How does an antibody grip a helical surface where charged and greasy side chains lie side by side? This site, on a LysR family transcriptional regulator from Glycomycetaceae, mixes many arginines with glutamates and leucines, so a binder must suit both charge and shape.

Target sequence: MRHLECFLAVGEERHFGRAAERLGMEQPPLSQRIRRLEKELGAELFDRSGGQVALTAAGDVLMREAPALLRQHQRMRSLVKRAAETDPADPPRPWSAIY

Starting antibody Fv: VH: EVQLVQSGAEVKKPGASVKVSCKASGYTFTDFFMYWVRQAPGQGLEWIGEIYPRIRWTNFNEKFKSRATLTVDTSTSTAYLELSSLRSEDTAVYYCARDGAGDYWGQGTLVTVSS VL: DIQMTQSPSSLSASVGDRVTITCKASQNVGSLLAWFQQKPGKAPKGLIYSASNLDSGVPSRFSGSGSGTDFTLTISSLQPEDFATYYCQQDGGYPFTFGQGTKVEIK

Co-folded model of the target and the binder:
């Protein structure tokens, strides 16, 4: 999920240096994470050919989809934590659903 | 316990701005989206927008995009909504809410815009 | 924008009754639908997320079902503390939108 956070920061800033500063990281590691994400998805997400960073059509799609994925990941983490706290091997308090 | 505590009621004139604060406690502030909703008197709920505090990414209902600003101060675990160019129809209770598996809401902040 | 239409707008019921509230989306939102309870003078409180999952601490008499465009909140045995207005909200498409609300009154 960190790579989606990095992507959203670059997509909002339209500048790798400013995005790296916002994320509290160096620019070369940030660029490397974006390249890895692009390789995994099989598409360039940014057009770097000009003086300005621009989103590609694939980048626009991911800008719309990434927030939903992050939200679902946060929900999943919460559910996993709750399930671990109510593990059947460590049952809840004595007045559970029987009377 | 997750708590969201909002700043107090505001009375404003048309054309002014208001800034509502929302102080979070009981969870890791940067792990969850924070969103803002308003409710005009006797009316339903209207989504204003959201912020992801870790990266300060924002998204807005287009209706508010030109007038609304969402910010955070991660050192105090506080989110802010600023709404500018106020009109009488902006009179409402403004809520912050944390998104997650289970949403938590602030107590609300009444903003009254009177001519 | 995705319009959310709740039915009924209000209802009166007795303690112990089974109450059903519906919510219809103008577009497919998958399972990305939440239910909220709001009592007079209070902030909304989450009940159901992702169509059918109970929020933490919500009594098991509350349940949600549905997907796509048609969703239902059910209270299996209405209690006095369930007097409130109920809202659905979709988070399947921006901007997120709420139903107009359903007021549940105790007879």
């Amino acid at each position: 999920m960190r790579h989606l956070e990095c992507f959203l920061a670059v997509g909002e800033e339209r500048h790798f240096g400013r995005a790296a500063e916002r994320l509290g990281m160096e620019q070369p590691p940030l660029s490397q994470r974006i390249r890895r994400l692009e390789k995994e998805l099989g598409a360039e997400l940014f057009d770097r050919s000009g003086g300005q960073v621009a989103l590609t059509a694939a980048g626009d799609v991911l800008m719309r989809e990434a927030p939903a994925l992050l939200r679902q990941h946060q929900r999943m983490r919460s559910l996993v934590k709750r399930a671990a706290e109510t593990d059947p091997a460590d049952p809840p308090r004595p007045w559970s659903a029987i009377y | 316990e997750v708590q969201l505590v909002q700043s107090g009621a505001e009375v404003k004139k048309p054309g002014a701005s208001v800034k509502v604060s929302c102080k979070a406690s009981g969870y890791t502030f940067t792990d969850f989206f924070m969103y803002w909703v308003r409710q005009a008197p006797g009316q339903g709920l209207e989504w204003i927008g959201e912020i992801y505090p870790r990266i300060r990414w924002t998204n807005f209902n287009e209706k508010f995009k030109s007038r609304a600003t969402l910010t955070v101060d991660t050192s105090t675990s506080t989110a802010y909504l600023e709404l500018s160019s106020l009109r009488s129809e902006d009179t409402a209770v403004y809520y912050c809410a944390r998104d997650g598996a289970g949403d938590y809401w602030g107590q609300g902040t009444l903003v009254t815009v009177s001519s | 924008d995705i319009q959310m239409t709740q039915s009924p707008s209000s209802l009166s019921a007795s303690v112990g009754d089974r109450v059903t509230i519906t919510c219809k989306a103008s577009q497919n939102v998958g399972s990305l639908l939440a239910w909220f309870q709001q009592k007079p003078g209070k902030a909304p409180k989450g009940l159901i997320y992702s169509a059918s999952n109970l929020d933490s601490g919500v009594p098991s008499r509350f349940s949600g079902s549905g997907s796509g465009t048609d969703f239902t909140l059910t209270i299996s045995s209405l209690q006095p503390e369930d007097f409130a207005t109920y809202y659905c909200q979709q988070d399947g498409g921006y901007p997120f939108t709420f139903g107009q609300g359903t007021k549940v009154e105790i007879k």

Every structure and outcome here is a computed prediction, and none is a laboratory measurement. Heavy- and light-chain residues carry the prefixes H: and L:, while unprefixed residues are the target's. Numbering is sequential along each chain. Each mutant is made from the best design so far and compared with it.

## Mutant 1, CDR-H2

Q: What does phenylalanine in place of H:Arg54 do?

A: Predicted binding is reduced. The arginine forms a salt bridge with Glu5, whereas the ring only rests against Arg2 and Glu5. That packing apparently cannot replace the charge pair.

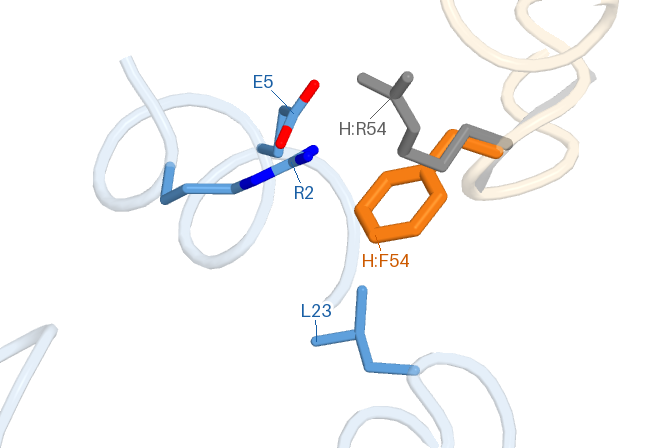
Phenylalanine in place of H:Arg54 near Arg2, Glu5 and Leu23, with the old side chain gray, the new orange and target residues blue. These views use one predicted model apiece and draw its polar contacts as dashes; the description keeps to bonds found in a majority of the models.

## Mutant 2, CDR-H2 and CDR-L3

Q: What about tyrosine in place of both H:Arg54 and L:Asp91?

A: This is a far poorer predicted binder. The original residues form salt bridges to Glu5 and Arg75 respectively, which neutral tyrosines cannot do. No reliable pose emerges, so the new contacts are unknown.

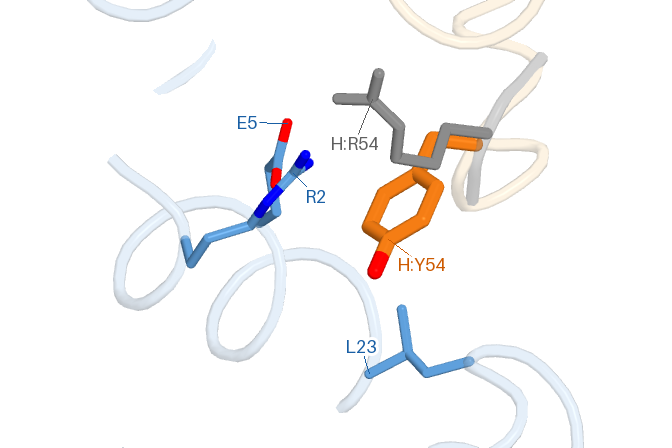
Tyrosine in place of H:Arg54, near Arg2, Glu5 and Leu23.

## Mutant 3, CDR-H2 and CDR-H3

Q: How does methionine in place of H:Ile55 fare with glutamate in place of H:Asp99?

A: It comes out far behind in the prediction. The isoleucine nestles against Glu5, Leu8 and Leu23, and the aspartate pairs with Arg71 and Arg75. Both replacements are longer and more flexible, but the mutant's placement is too uncertain to blame either.

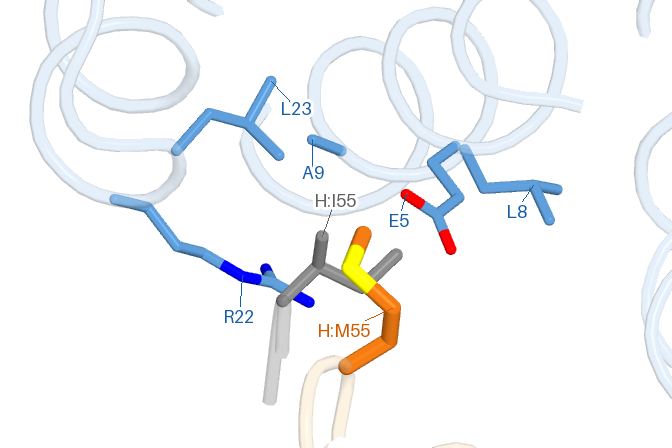
Methionine in place of H:Ile55, near Glu5, Leu8 and Leu23.

## Mutant 4, CDR-H2 and CDR-H3

Q: And phenylalanine in place of H:Trp57, with alanine in place of H:Asp99?

A: Predicted binding is improved, making this the best design so far. The smaller ring still touches Leu8, Glu12 and Pro67 and adds Met63, while H:Thr58 gains a backbone hydrogen bond to Glu12. Alanine gives up the salt bridges to Arg71 and Arg75, so these seem dispensable, though neither change is tested alone.

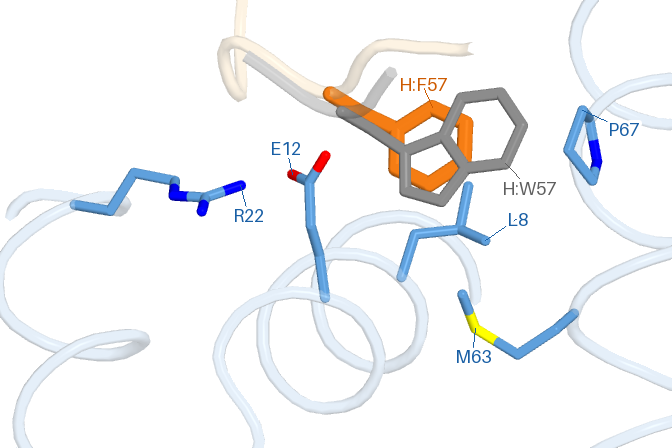
Phenylalanine in place of H:Trp57, near Leu8, Glu12, Met63 and Pro67.

## Mutant 5, CDR-H2

Q: What follows from lysine in place of H:Phe57?

A: The change is predicted to destabilize the complex greatly. Lysine touches only Glu12, with no salt bridge, and H:Thr58 loses its hydrogen bonds there. The abandoned patch of Leu8, Met63 and Pro67 probably needs a hydrophobic partner.

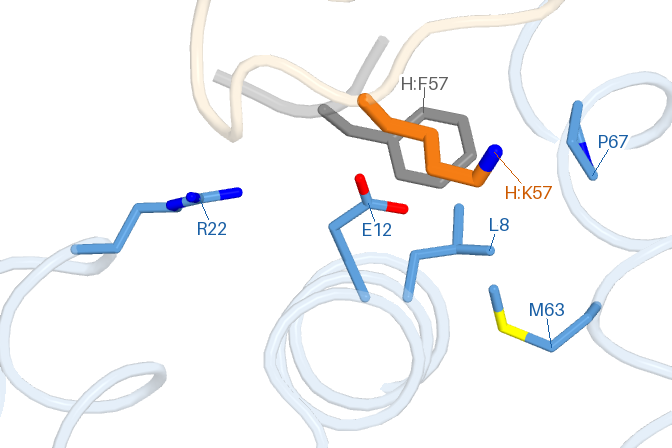
Lysine in place of H:Phe57, near Leu8, Glu12, Met63 and Pro67.

## Mutant 6, CDR-H2 and CDR-L3

Q: How about asparagine in place of H:Arg54 and tyrosine in place of L:Asp91?

A: Predicted binding is sharply reduced. Asparagine merely grazes Arg2 and Glu5, forfeiting the salt bridge. Tyrosine brushes Arg71 and Arg75, where the aspartate has only faint contact with Arg71. The lost charge pair is a plausible cause, but tyrosine may contribute.

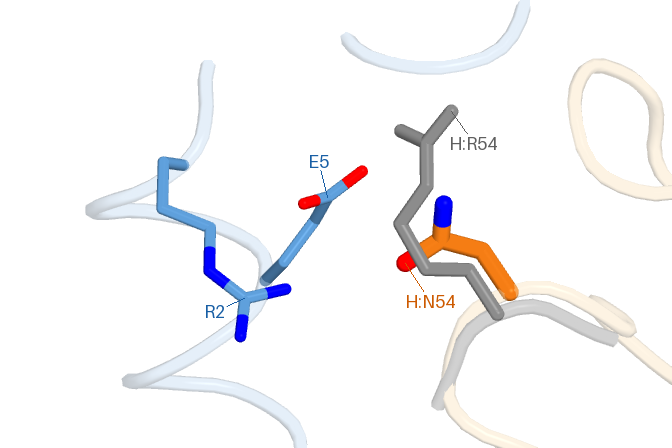
Asparagine in place of H:Arg54, near Arg2 and Glu5.

## Mutant 7, CDR-H2 and CDR-L3

Q: What comes of lysine in place of H:Thr58 and phenylalanine in place of L:Tyr94?

A: The pair is predicted to be neutral and is not kept. Lysine retains the backbone hydrogen bond to Glu12 but loses threonine's side-chain bond, and phenylalanine lacks the hydroxyl that bonds to Arg71. A backbone bond from H:Ala101 to Arg82 may compensate.

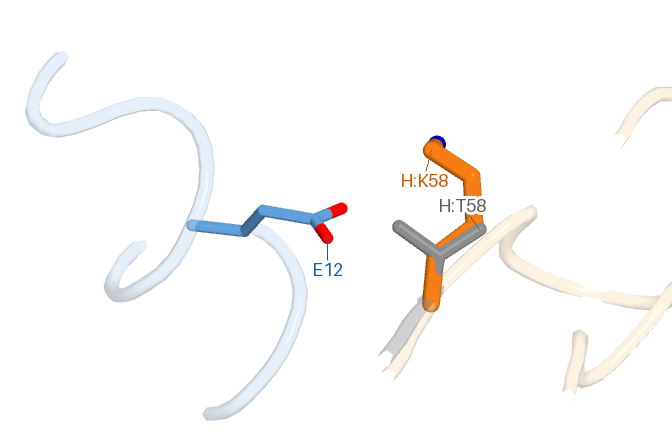
Lysine in place of H:Thr58, near Glu12.

## Mutant 8, CDR-H1 and CDR-L2

Q: What does leucine in place of both H:Tyr35 and L:Ser56 do?

A: Predicted binding is essentially unchanged. The tyrosine's marginal contact with Arg71 disappears, and L:Leu56 leans on Arg82 as serine does. Both positions seem peripheral, and neither change is kept.

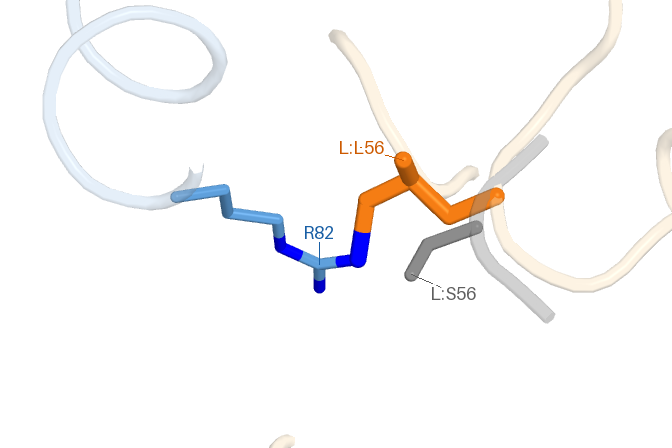
Leucine in place of L:Ser56, near Arg82.

## Mutant 9, CDR-H1 and CDR-H2

Q: And leucine in place of H:Phe33, with threonine in place of H:Arg56?

A: The mutant falls far behind in the prediction, with no dependable pose. The phenylalanine covers Pro67, Leu70 and Arg71, whereas the arginine scarcely reaches Glu12 and Arg22. That makes the lost ring the likelier cause.

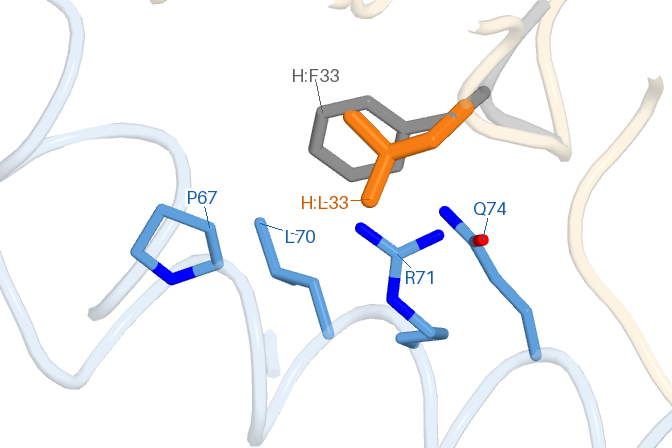
Leucine in place of H:Phe33, near Pro67, Leu70, Arg71 and Gln74.

## Mutant 10, CDR-L3

Q: How does tryptophan in place of L:Phe96 fare?

A: It is predicted to be beneficial and is carried forward. Both rings lie against Arg71, but the larger, electron-rich indole may suit arginine's flat, positive group better. Elsewhere, H:Tyr52 gains a hydrogen bond to Gln74, H:Ala101 meets Arg75, and L:Leu32 meets Gln72.

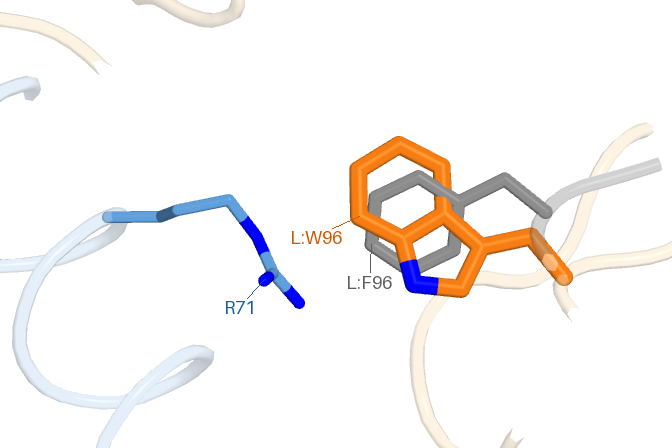
Tryptophan in place of L:Phe96, near Arg71.

## Mutant 11, CDR-H2 and light-chain framework

Q: What about lysine in place of H:Arg54 and asparagine in place of L:Tyr49?

A: This is a better predicted binder and becomes the best design so far. Lysine keeps the Glu5 salt bridge and also packs there, with a like charge now nearby at Arg2 instead of Arg77. Asparagine largely withdraws from tyrosine's contacts with Arg75 and Leu79. Arg75 loses hydrogen bonds but pairs with L:Asp91, while L:Asn53 reaches Leu79 and the L:Leu54 backbone bonds to Arg82. The credit cannot be divided between the changes.

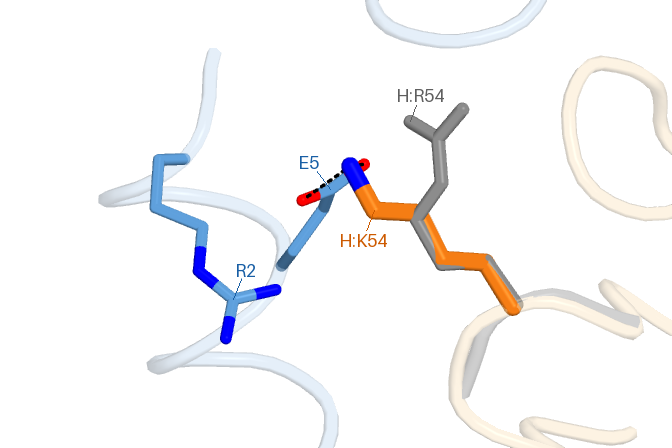
Lysine in place of H:Arg54, near Arg2 and Glu5.

## Mutant 12, CDR-H1 and CDR-L2

Q: What follows from leucine in place of H:Phe33 and phenylalanine in place of L:Asp55?

A: Together they are predicted to be strongly deleterious. Leucine holds Arg71 and the backbone bond to Gln74 but loses Pro67 and Leu70. L:Phe55 lies on Arg75 and Leu79, where aspartate only skims Arg82, and the L:Leu54 bond to Arg82 disappears. H:Leu33 is again suspect, though never isolated.

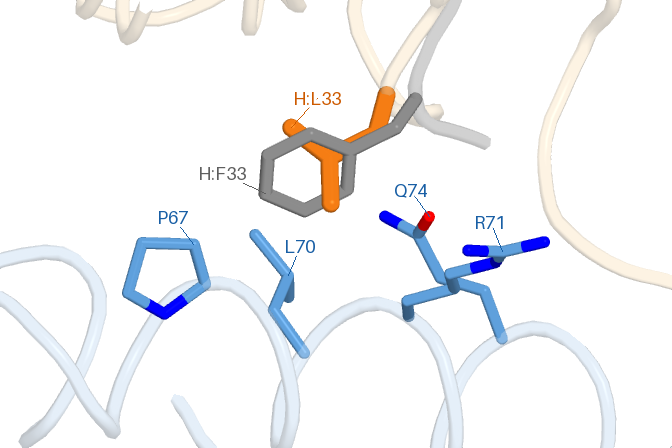
Leucine in place of H:Phe33, near Pro67, Leu70, Arg71 and Gln74.

## Mutant 13, CDR-H1 and CDR-H3

Q: And isoleucine in place of H:Phe32, with threonine in place of H:Gly100?

A: Predicted binding stays about level, and neither is kept. Isoleucine loosens the ring's contact with Gln74, and threonine, like glycine, hardly touches Arg75. H:Phe57 also slips from Glu12 and Met63, so the contacts do not explain the tie well.

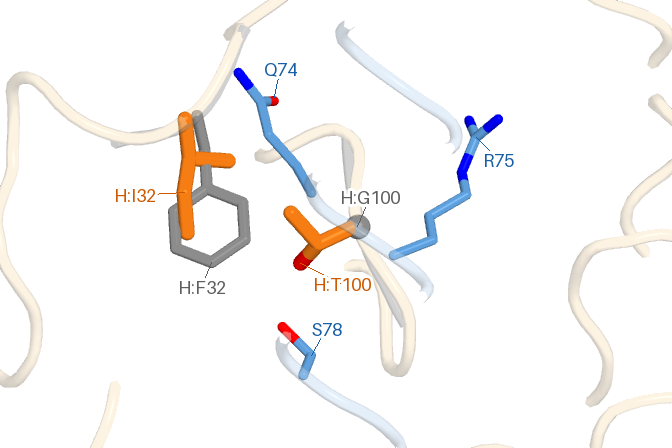
Isoleucine in place of H:Phe32 and threonine in place of H:Gly100, near Gln74, Arg75 and Ser78.

## Mutant 14, CDR-H2

Q: What comes of arginine in place of H:Tyr52 and methionine in place of H:Ile55?

A: The result is a much poorer predicted binder. Arginine turns tyrosine's hydrogen bond with Glu5 into a salt bridge but leaves Leu70. Methionine keeps Glu5 while losing Leu8, Leu23 and the backbone bond to Arg22. The added charge pair apparently cannot repay so much lost packing.

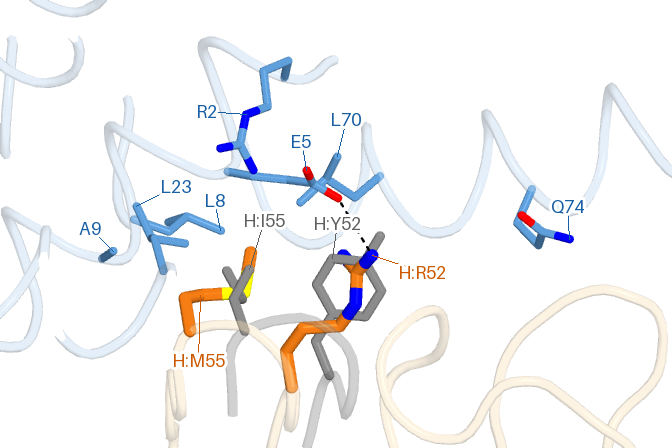
Arginine in place of H:Tyr52 and methionine in place of H:Ile55, near Glu5, Leu8, Leu23 and Leu70.

## Mutant 15, CDR-H3 and CDR-L2

Q: How about aspartate in place of H:Gly100 and glutamine in place of L:Ser56?

A: The prediction puts it neither ahead nor behind, so it is set aside. Aspartate adds hydrogen bonds to Ser78 and, through the backbone, Arg75, while glutamine preserves serine's contact with Arg82. Contacts lost at Met63, Gln72 and Leu79 may cancel the gain.

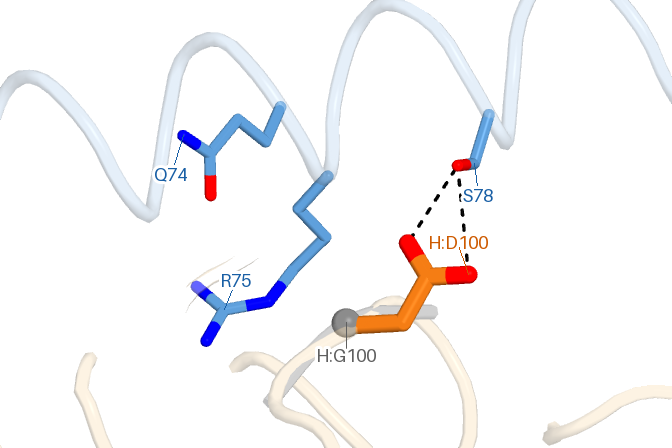
Aspartate in place of H:Gly100, near Gln74, Arg75 and Ser78.

## Mutant 16, CDR-H3

Q: What does glycine in place of H:Ala101 do?

A: It is predicted to be neutral, and alanine stays. Without the methyl group, packing on Arg75 and Leu79 fades to a light touch on Arg75 and Ser78, suggesting that it contributes little.

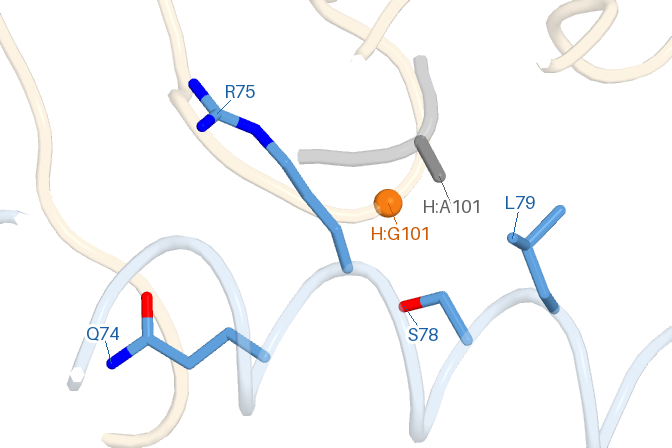
Glycine in place of H:Ala101, near Arg75, Ser78 and Leu79.

## Mutant 17, CDR-L2

Q: And tryptophan in place of L:Leu54?

A: Predicted binding is about the same, and leucine remains. Either residue bonds to Arg82 through its backbone, which probably explains the indifference, although L:Ser56 loses its contact with Arg82.

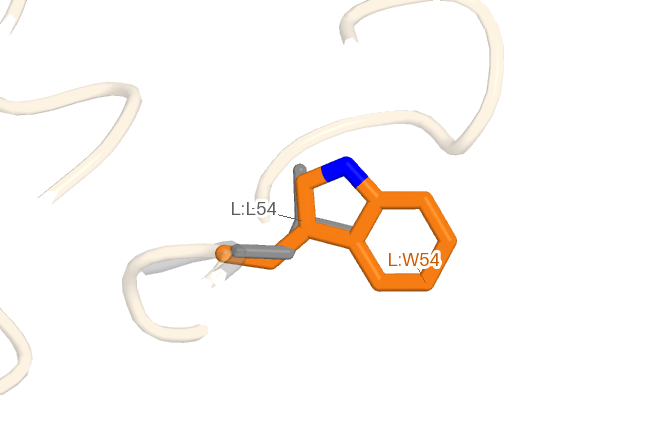
Tryptophan in place of L:Leu54, with no target residue close enough to draw.

## The overall best design

Mutant 11 is the overall best, a far better predicted binder than the start, with a confidently modelled interface. It carries H:Lys54, H:Phe57, H:Ala99, L:Asn49 and L:Trp96.

Final sequences: VH: EVQLVQSGAEVKKPGASVKVSCKASGYTFTDFFMYWVRQAPGQGLEWIGEIYPKIRFTNFNEKFKSRATLTVDTSTSTAYLELSSLRSEDTAVYYCARAGAGDYWGQGTLVTVSS VL: DIQMTQSPSSLSASVGDRVTITCKASQNVGSLLAWFQQKPGKAPKGLINSASNLDSGVPSRFSGSGSGTDFTLTISSLQPEDFATYYCQQDGGYPWTFGQGTKVEIK

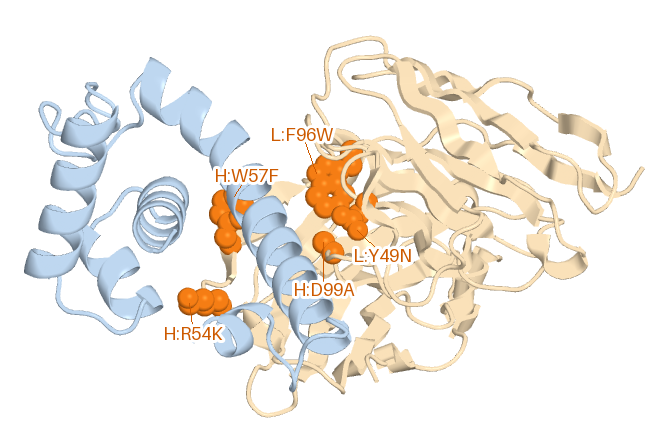
The final complex, with the target pale blue, the binder pale orange and changed side chains as orange spheres.

## What this target wants

The predictions favor a positive side chain at H:54 facing Glu5, surrounded by hydrophobic packing. H:Phe57 covers Leu8, Met63 and Pro67, and tryptophan at L:96 lies against Arg71. The favored designs also keep H:Phe33 on Pro67 and Leu70, H:Tyr52 on Glu5 and Leu70, and branched H:Ile55 on Leu8 and Leu23, though these are tested only in paired changes.

H:Glu50 and L:Asp91 supply negative charge to Arg71, with L:Asp91 also reaching Arg75, while H:99 can do without it. Positions H:100, H:101, L:54 and L:56 tolerate the replacements tried, without predicted gain.

The predictions argue against a neutral residue at H:54 or lysine at H:57 and, less directly, against leucine at H:33, methionine at H:55 and tyrosine at L:91. Above all, they disfavor giving up contact with the target's hydrophobic patches for the sake of another charge.